# Fitting a helical minibinder to a DUF4382 protein

The binder covers a patch of loops and strands on a DUF4382 domain-containing protein from Bacteroidota. This surface offers leucine, isoleucine and phenylalanine side chains, with an asparagine and serines among them. The starting design, an 80-residue minibinder, lays two helices across it.

Target: MRISNLFGLFVALLLVTGCDDNTEACDEGNKAVITIFNNSLCTPDVSVDGDEIASDMGILSLETVEVDAGNIDVEFDLAFISLCTAFDTSVTVACGDSVYIEFDGL

Starting binder: MSEEEKLEIEIEYRLAILKEIAEDMQGLLKEIYELVENGASPEEIRAKAEELIRDFDDFEIRKPKILELMKELEALEANN

A model of the two together, with the target as the first chain:
């Protein structure tokens, strides 16, 4: 709800999903969690495997998304004229993984 | 009000200011592009660039405190 509650949930989620939730993610069809933090002055659109999960993602905001294990593409899209650099990355995740991705706009 | 609520309010206030600065910077960048396209003088362009630089400095000065407060709130929530 508030940024602070989401930020606290982010830390708790990382600790829990990394340590305690492996069996549930694997039981639920081979799932992993990706947590994205916008540590920049820009508000990118964020896509995970081609699905837009956030539009104009707020500065210093956090998004958490559940994905099928495997090779996952994460894209940060910006306006053509922008102070930040667009960024694309791929991560390979196994079921029960919790992965952190930071957008710094550099 | 609780320590957590005080931190949340302070973070929200500081973040609102930071977002305004970031939005102002994006607007200034677009204004600079327009000045160049319209053949504005080097002096006009430099003045706008200096505004952008001041906003960037202001942004960079303010961001660490917000991150610090978010970390403090995280620690309080973890201990409850």
């Amino acid at each position: 709800m508030r940024i602070s509650n989401l930020f606290g949930l982010f830390v708790a989620l990382l600790l829990v999903t990394g340590c305690d939730d492996n069996t549930e993610a694997c039981d639920e069809g081979n799932k992993a969690v990706i947590t994205i933090f916008n540590n920049s002055l820009c508000t990118p659109d964020v896509s995970v495997d081609g699905d837009e999960i956030a539009s104009d993602m707020g500065i210093l905001s956090l998004e958490t998304v559940e994905v099928d294990a495997g090779n996952i593409d994460v894209e940060f899209d910006l306006a053509f004229i922008s102070l930040c650099t667009a960024f694309d990355t791929s991560v390979t995740v196994a079921c029960g993984d919790s992965v952190y991705i930071e957008f710094d706009g550099l | 009000m609780s320590e957590e609520e005080k931190l949340e309010i302070e973070i929200e206030y500081r973040l609102a200011i930071l977002k305004e600065i970031a939005e102002d910077m994006q607007g200034l960048l677009k204004e600079i592009y327009e000045l160049v396209e319209n053949g504005a003088s080097p002096e006009e362009i430099r003045a706008k660039a200096e505004e952008l630089i001041r906003d960037f400095d202001d942004f960079e000065i303010r961001k660490p405190k917000i991150l610090e407060l978010m970390k403090e709130l995280e620690a309080l929530e973890a201990n409850n």

All structures and binding outcomes here are computational predictions, not laboratory measurements. Each round mutates the baseline, the best design so far, and is compared with it. Target residues are labelled as such; all others belong to the binder.

## Round 1: L15V, Y33R, F59V, I66L

True or false: this variant is predicted to bind less well than the baseline.

Result: True, by a wide margin. In the baseline, Leu15 and Ile66 rest on target Leu60, Tyr33 on target Ile81, and Phe59 on target Leu41. The variant has no reliable pose. Shrinking two hydrophobic side chains and putting a charge beside an isoleucine may weaken several supports at once.

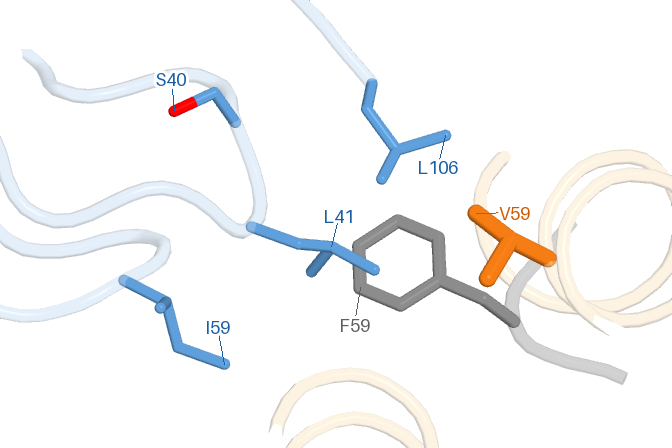
F59V near target Ser40, Leu41 and Ile59, with the old side chain gray, the new one orange and target residues blue. In every panel, a dashed line is a polar contact in that particular model; some don't hold up in repeat predictions, and the text doesn't count them.

## Round 2: A22T, Q26D, F59R, K71V

Is this variant's predicted binding stronger or weaker?

Result: Much weaker, with no dependable pose. Ala22 and Phe59 normally meet target Leu41, Gln26 lies against target Leu83, and Lys71 has no steady partner. Surrounding these leucines with polar and charged groups is plausibly costly, since such groups must shed water to pack.

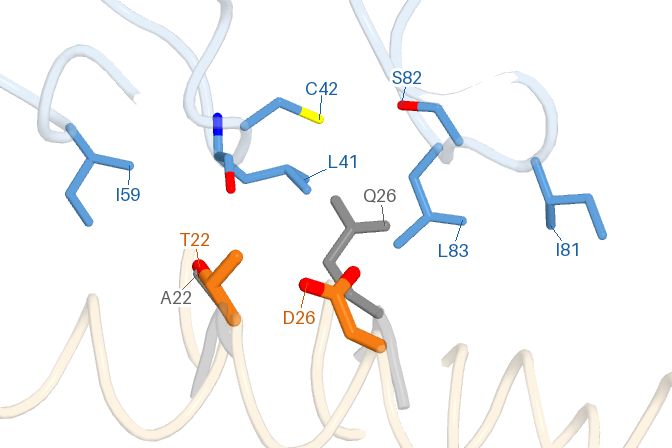
Q26D and A22T, laid onto the baseline pose, near target Leu41 and Leu83.

## Round 3: E8S, L18Y

Characterise the predicted binding outcome of this pair.

Result: Severely impaired binding. Ser8 loses Glu8's contact with target Ser4. Tyr18 keeps Leu18's contact with target Ile59 and reaches target Leu60, but Phe56 leaves target Leu41 and Lys63 leaves target Leu60. The bulky ring may gain contact at the expense of the second helix.

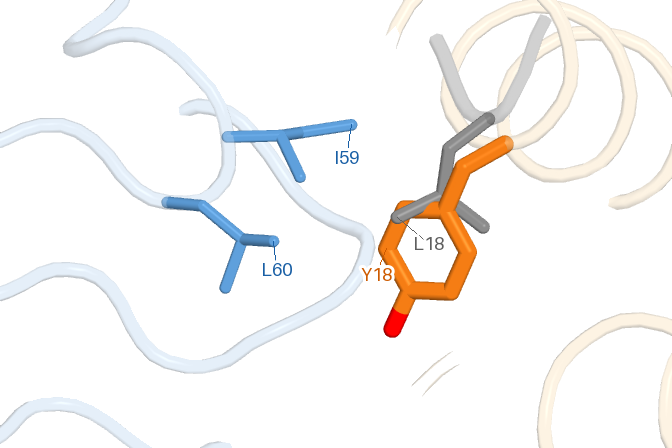
L18Y beside target Ile59 and Leu60.

## Round 4: M25H, Q26R, L29Y, K63Q

Do these mutations make the modelled association less stable?

Result: Yes, far less stable, and no pose can be trusted. Met25, Gln26 and Leu29 ordinarily gather around target Leu83, while Lys63 hydrogen-bonds to target Asn39, including its backbone. Glutamine is shorter than lysine and uncharged, so it may miss those bonds, though any of the mutations could be responsible.

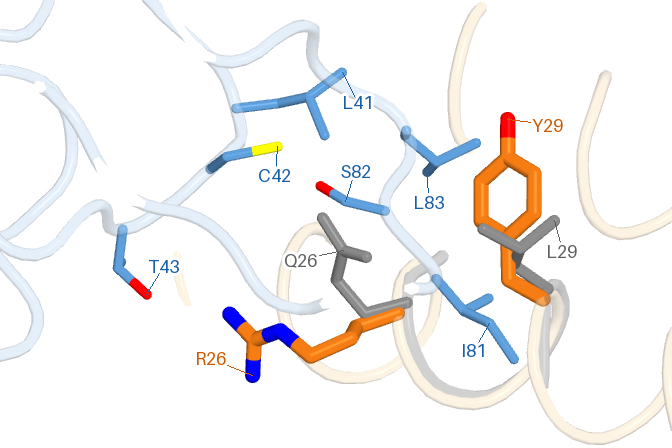
L29Y and Q26R, laid onto the baseline pose, near target Ile81, Ser82 and Leu83.

## Round 5: L18W, K63M

Rate this pair for predicted binding: helps, hurts, or neutral?

Result: Hurts badly, leaving the pose uncertain. Tryptophan may be too large for Leu18's place against target Ile59. Methionine resembles lysine's hydrocarbon stem but lacks the amino group that bonds to target Asn39.

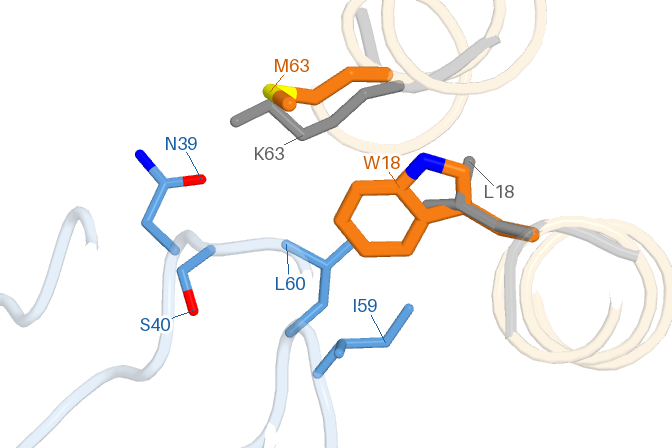
L18W and K63M, laid onto the baseline pose, near target Asn39, Ile59 and Leu60.

## Round 6: E8Q, E12V

True or false: this variant is expected to bind less well than the baseline.

Result: True, plainly so. Gln8 drops Glu8's contact with target Ser4, and neither Glu12 nor Val12 has a steady partner. Both mutations remove negative charge, which may matter, but the contacts explain little.

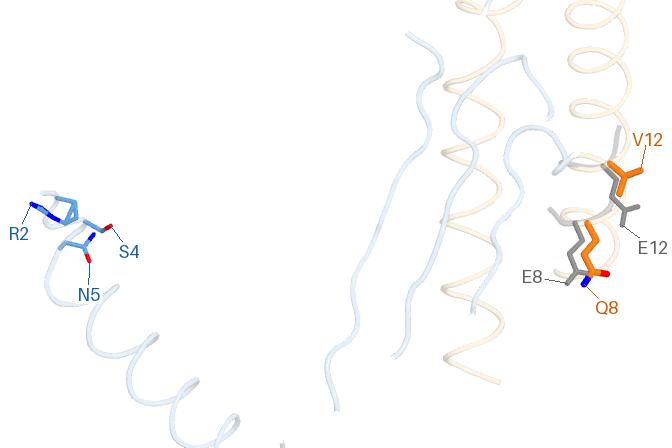
E8Q and E12V near target Arg2, Ser4 and Asn5.

## Round 7: M25A, E60M

Pick the word for this variant's predicted binding: stronger or weaker?

Result: Stronger, and this becomes the baseline. Met25 lies against target Leu41 and Leu83, whereas Ala25 only grazes the latter. Position 60 has no steady contact before or after. Elsewhere, Leu18 gains target Leu60 and Phe59 gains target Ser40. The smaller alanine may let the helices settle more snugly, although neither mutation is tested alone.

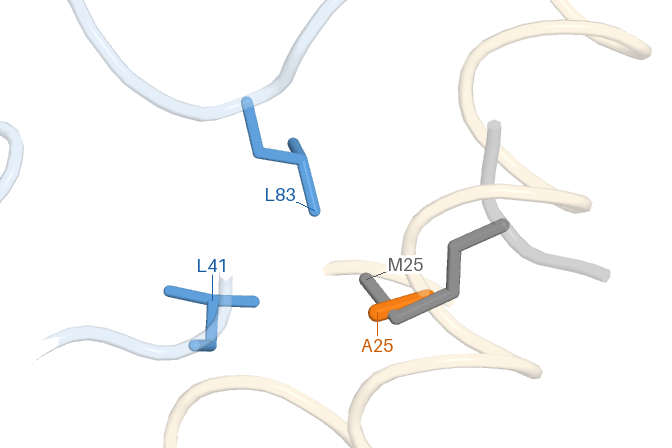
M25A beside target Leu41 and Leu83.

## Round 8: E12D, L18I, L29Q, E74Q

How would you characterise the computed binding outcome?

Result: Impaired binding, in a shifted pose. Asp12 loses the contact Glu12 now makes with target Leu6, and Ile18 keeps target Ile59 but not Leu60. Polar Gln29 only skims target Ile81, Ser82 and Leu83, where Leu29 fits closely, and Gln26 loses a hydrogen bond to the target Leu83 backbone. Gln74 gains a bond to the target Phe7 backbone, apparently too little compensation.

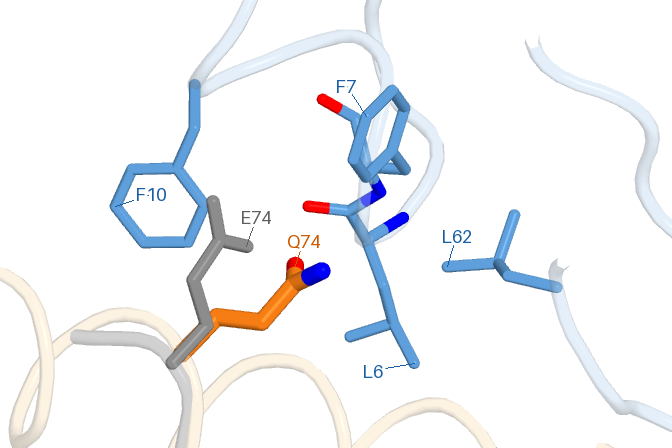
E74Q near target Phe7 and Phe10, with the old binder laid onto the new pose.

## Round 9: K6I, M70R

Does this pair make the predicted association less stable?

Result: No, stability is about the same, so the baseline stands. Position 6 has no steady contact either way. Arg70 rests on target Leu60 as Met70 does, and adds a hydrogen bond to its backbone. However, the pose shifts and Leu67 loses target Phe37, perhaps cancelling the gain.

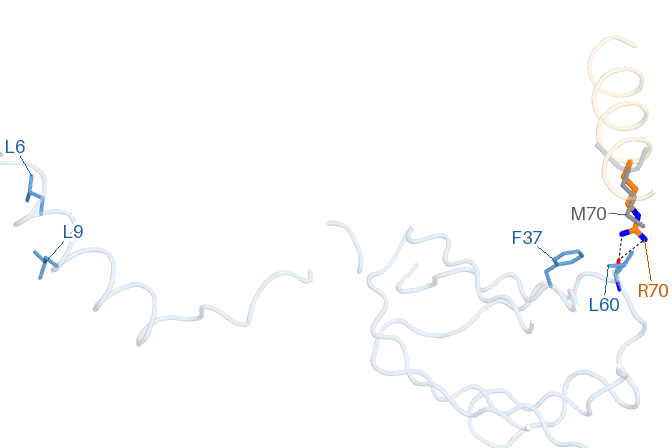
M70R near target Phe37 and Leu60.

## Round 10: M1P, M70R

Does this pair help predicted binding, hurt it, or leave it alone?

Result: It is roughly neutral and is not kept. Neither Met1 nor Pro1, in the terminal loop, holds the target. Arg70 again bonds to the target Leu60 backbone while the pose shifts and Leu67 leaves target Phe37, supporting the idea of an even trade.

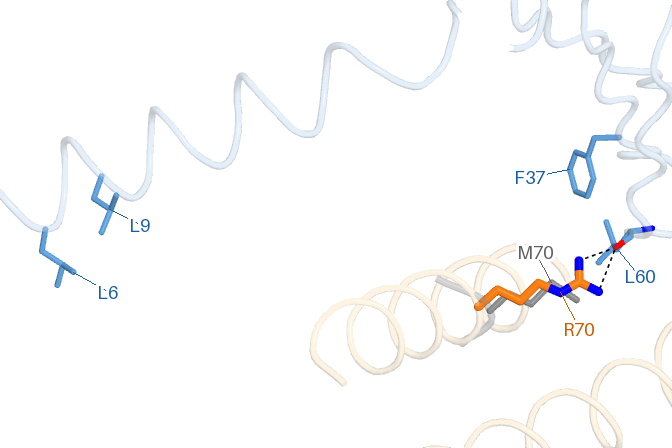
M70R with target Leu6, Leu9, Phe37 and Leu60.

## Round 11: L15Q, Y33I, M70V, L73Q

True or false: this variant's modelled binding falls below the baseline's.

Result: True, far below. Gln15 bonds to the target Leu60 backbone but gives up Leu15's contact with target Ile59. Val70 trades target Leu60 for Phe37 and Leu62, Ile33 keeps target Ile81, and position 73 remains unengaged. The shifted pose forms other hydrogen bonds, but breaks those from Gln26 to target Leu83 and from Lys63 to the target Asn39 side chain. New bonds seem a poor substitute for the original fit.

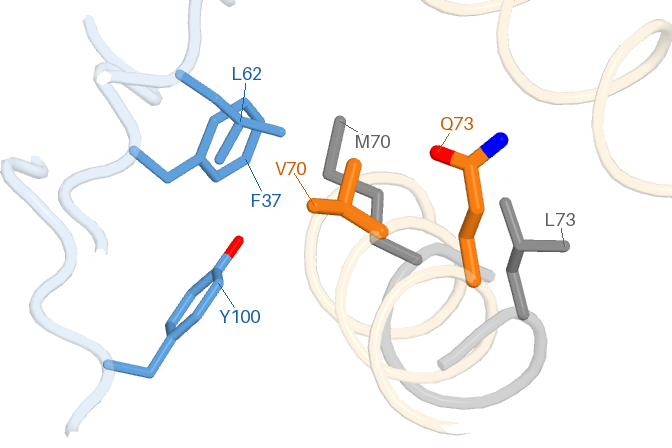
M70V and L73Q near target Phe37, Leu62 and Tyr100, with the old binder laid onto the new pose.

## Round 12: E77Y, A78K

Is binding predicted to be stronger or weaker with this pair?

Result: Neither; it is about equal, and the baseline stays. These positions at the end of the second helix start without steady partners. Tyr77 now lies against target Phe10 and Leu14, and Lys78 brushes the latter. Hydrophobic contact outside the main patch appears to add little here.

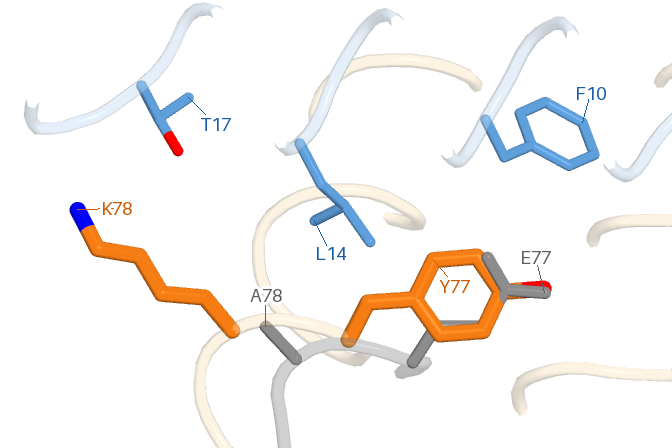
E77Y and A78K near target Phe10 and Leu14.

## Round 13: L29I, Y33K, E74S, E77R

Characterise the expected binding outcome of these mutations.

Result: Impaired binding. Ile29 meets target Phe80 and Ser82, abandoning Ile81 and Leu83, while Lys33 only grazes target Ile81. Ser74 bonds to the target Leu13 backbone, and Arg77 finds no steady partner. The pose shifts, costing Leu18 its contacts and Gln26 its backbone bond. Isoleucine branches closer to the backbone than leucine, so shape may matter as much as hydrophobicity.

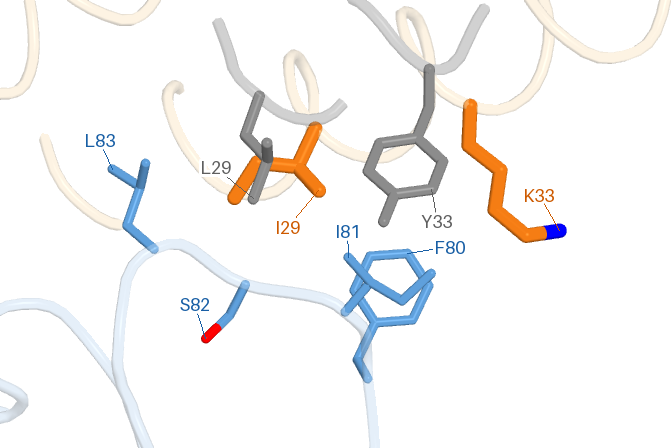
L29I and Y33K near target Phe80, Ile81, Ser82 and Leu83.

## Round 14: K19T, R46E, P64G, M70R

Do these mutations make the computed association less stable?

Result: No, it becomes more stable, and this variant becomes the baseline. Thr19 retains only a trace of Lys19's contact with target Ile59, and positions 46 and 64 make no steady contact. Arg70 bonds to the target Leu60 backbone. As the pose shifts, Leu15 and Leu18 leave target Ile59, and Leu67 leaves target Phe37.

The contacts do not explain the gain, and M70R brings none in rounds 9 and 10. Removing Pro64 might relieve a kink in the second helix, but that is an untested inference.

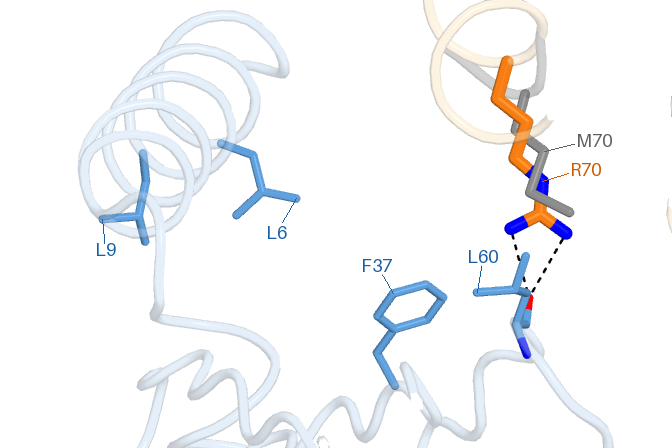
M70R beside target Leu60, with Phe37 nearby.

## Round 15: K6I, A47E

Rate the predicted effect of this pair: helps, hurts, or neutral?

Result: Neutral, and the pair is dropped. Neither position steadily touches the target before or after, which probably explains why changing their charges matters so little.

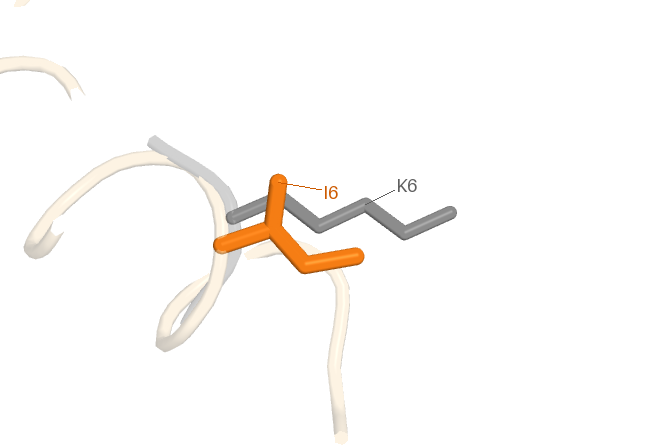
K6I, with no target residue close enough to be drawn.

## Round 16: L18M, T19A, L29Y, L52F

True or false: this variant is predicted to bind less well than the baseline.

Result: True, much less well. Met18, Ala19 and Tyr29 preserve their predecessors' contacts, but Phe52 only brushes target Leu83, which Leu52 meets closely. Gln26 switches its backbone bond from target Leu83 to Leu41, and Lys63 loses its bond to the target Asn39 backbone. Two added rings may crowd the space around target Leu83.

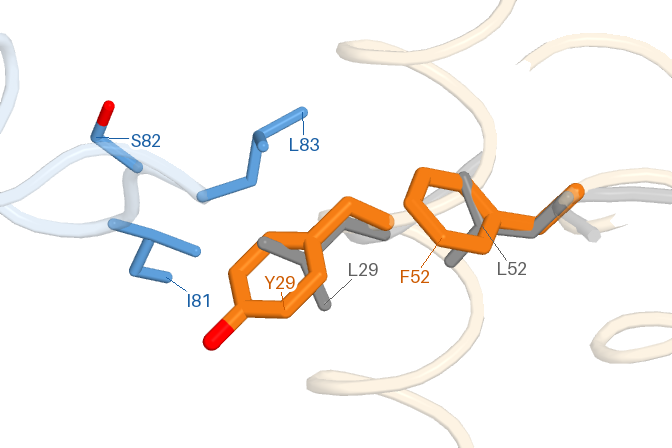
L29Y and L52F near target Ile81, Ser82 and Leu83, with the old binder laid onto the new pose.

## Round 17: K30I, D57N

Which describes this variant's modelled binding: stronger or weaker?

Result: Neither; it is about equal, so the baseline stands. Ile30 sits against target Ile81, which Lys30 only grazes, and position 57 stays unengaged. Leu29 and Tyr33 already cover that isoleucine, so further contact may offer little.

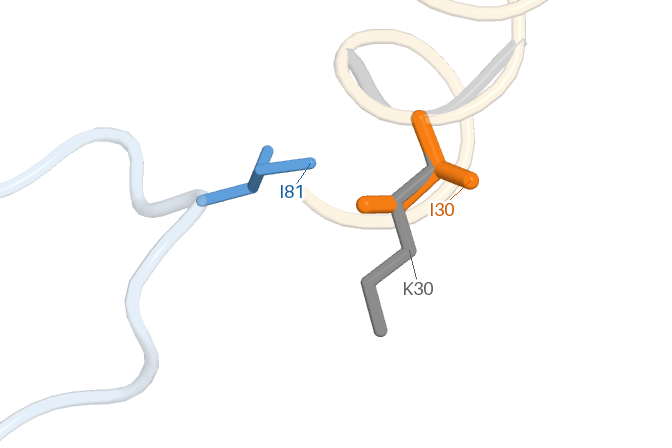
K30I beside target Ile81.

## What this target wants

The best design is the round 14 variant, carrying K19T, M25A, R46E, E60M, P64G and M70R. It has a confidently modelled interface and is predicted to bind far better than the start.

Final binder: MSEEEKLEIEIEYRLAILTEIAEDAQGLLKEIYELVENGASPEEIEAKAEELIRDFDDFMIRKGKILELRKELEALEANN

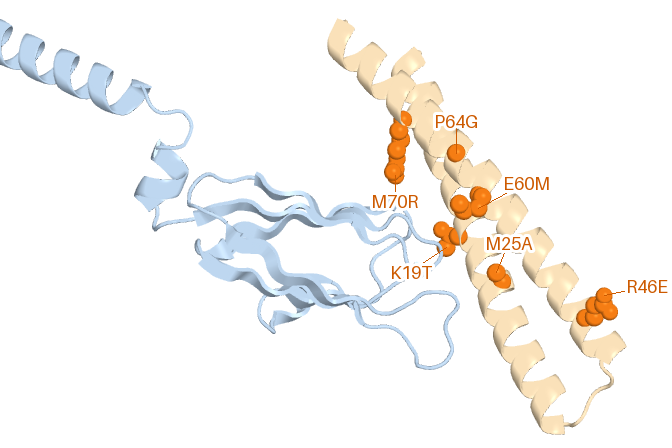
The final complex, with the target pale blue, the binder pale orange and side chains that differ from the start as orange spheres.

The predictions favor hydrophobic cover for three target leucines. Target Leu41 takes small Ala22 and aromatic Phe56 and Phe59. Target Leu60 takes aliphatic Leu15, Leu18, Ile66 and Leu67. Target Leu83 takes Leu29 and Leu52, with a small alanine nearby at 25 and Tyr33 covering target Ile81.

They also favor long polar side chains that both pack and hydrogen-bond: Gln26 to the target Leu83 backbone and Lys63 to target Asn39. Arg70 does likewise at target Leu60, though it shows no clear benefit by itself.

Because mutations come in groups, individual credit remains uncertain. Still, the predictions argue against large rings at 18, 29 and 52, polar replacements for the central hydrophobic residues, and replacing Lys63. They give little reason to chase peripheral contacts, especially at the cost of the fit around these leucines.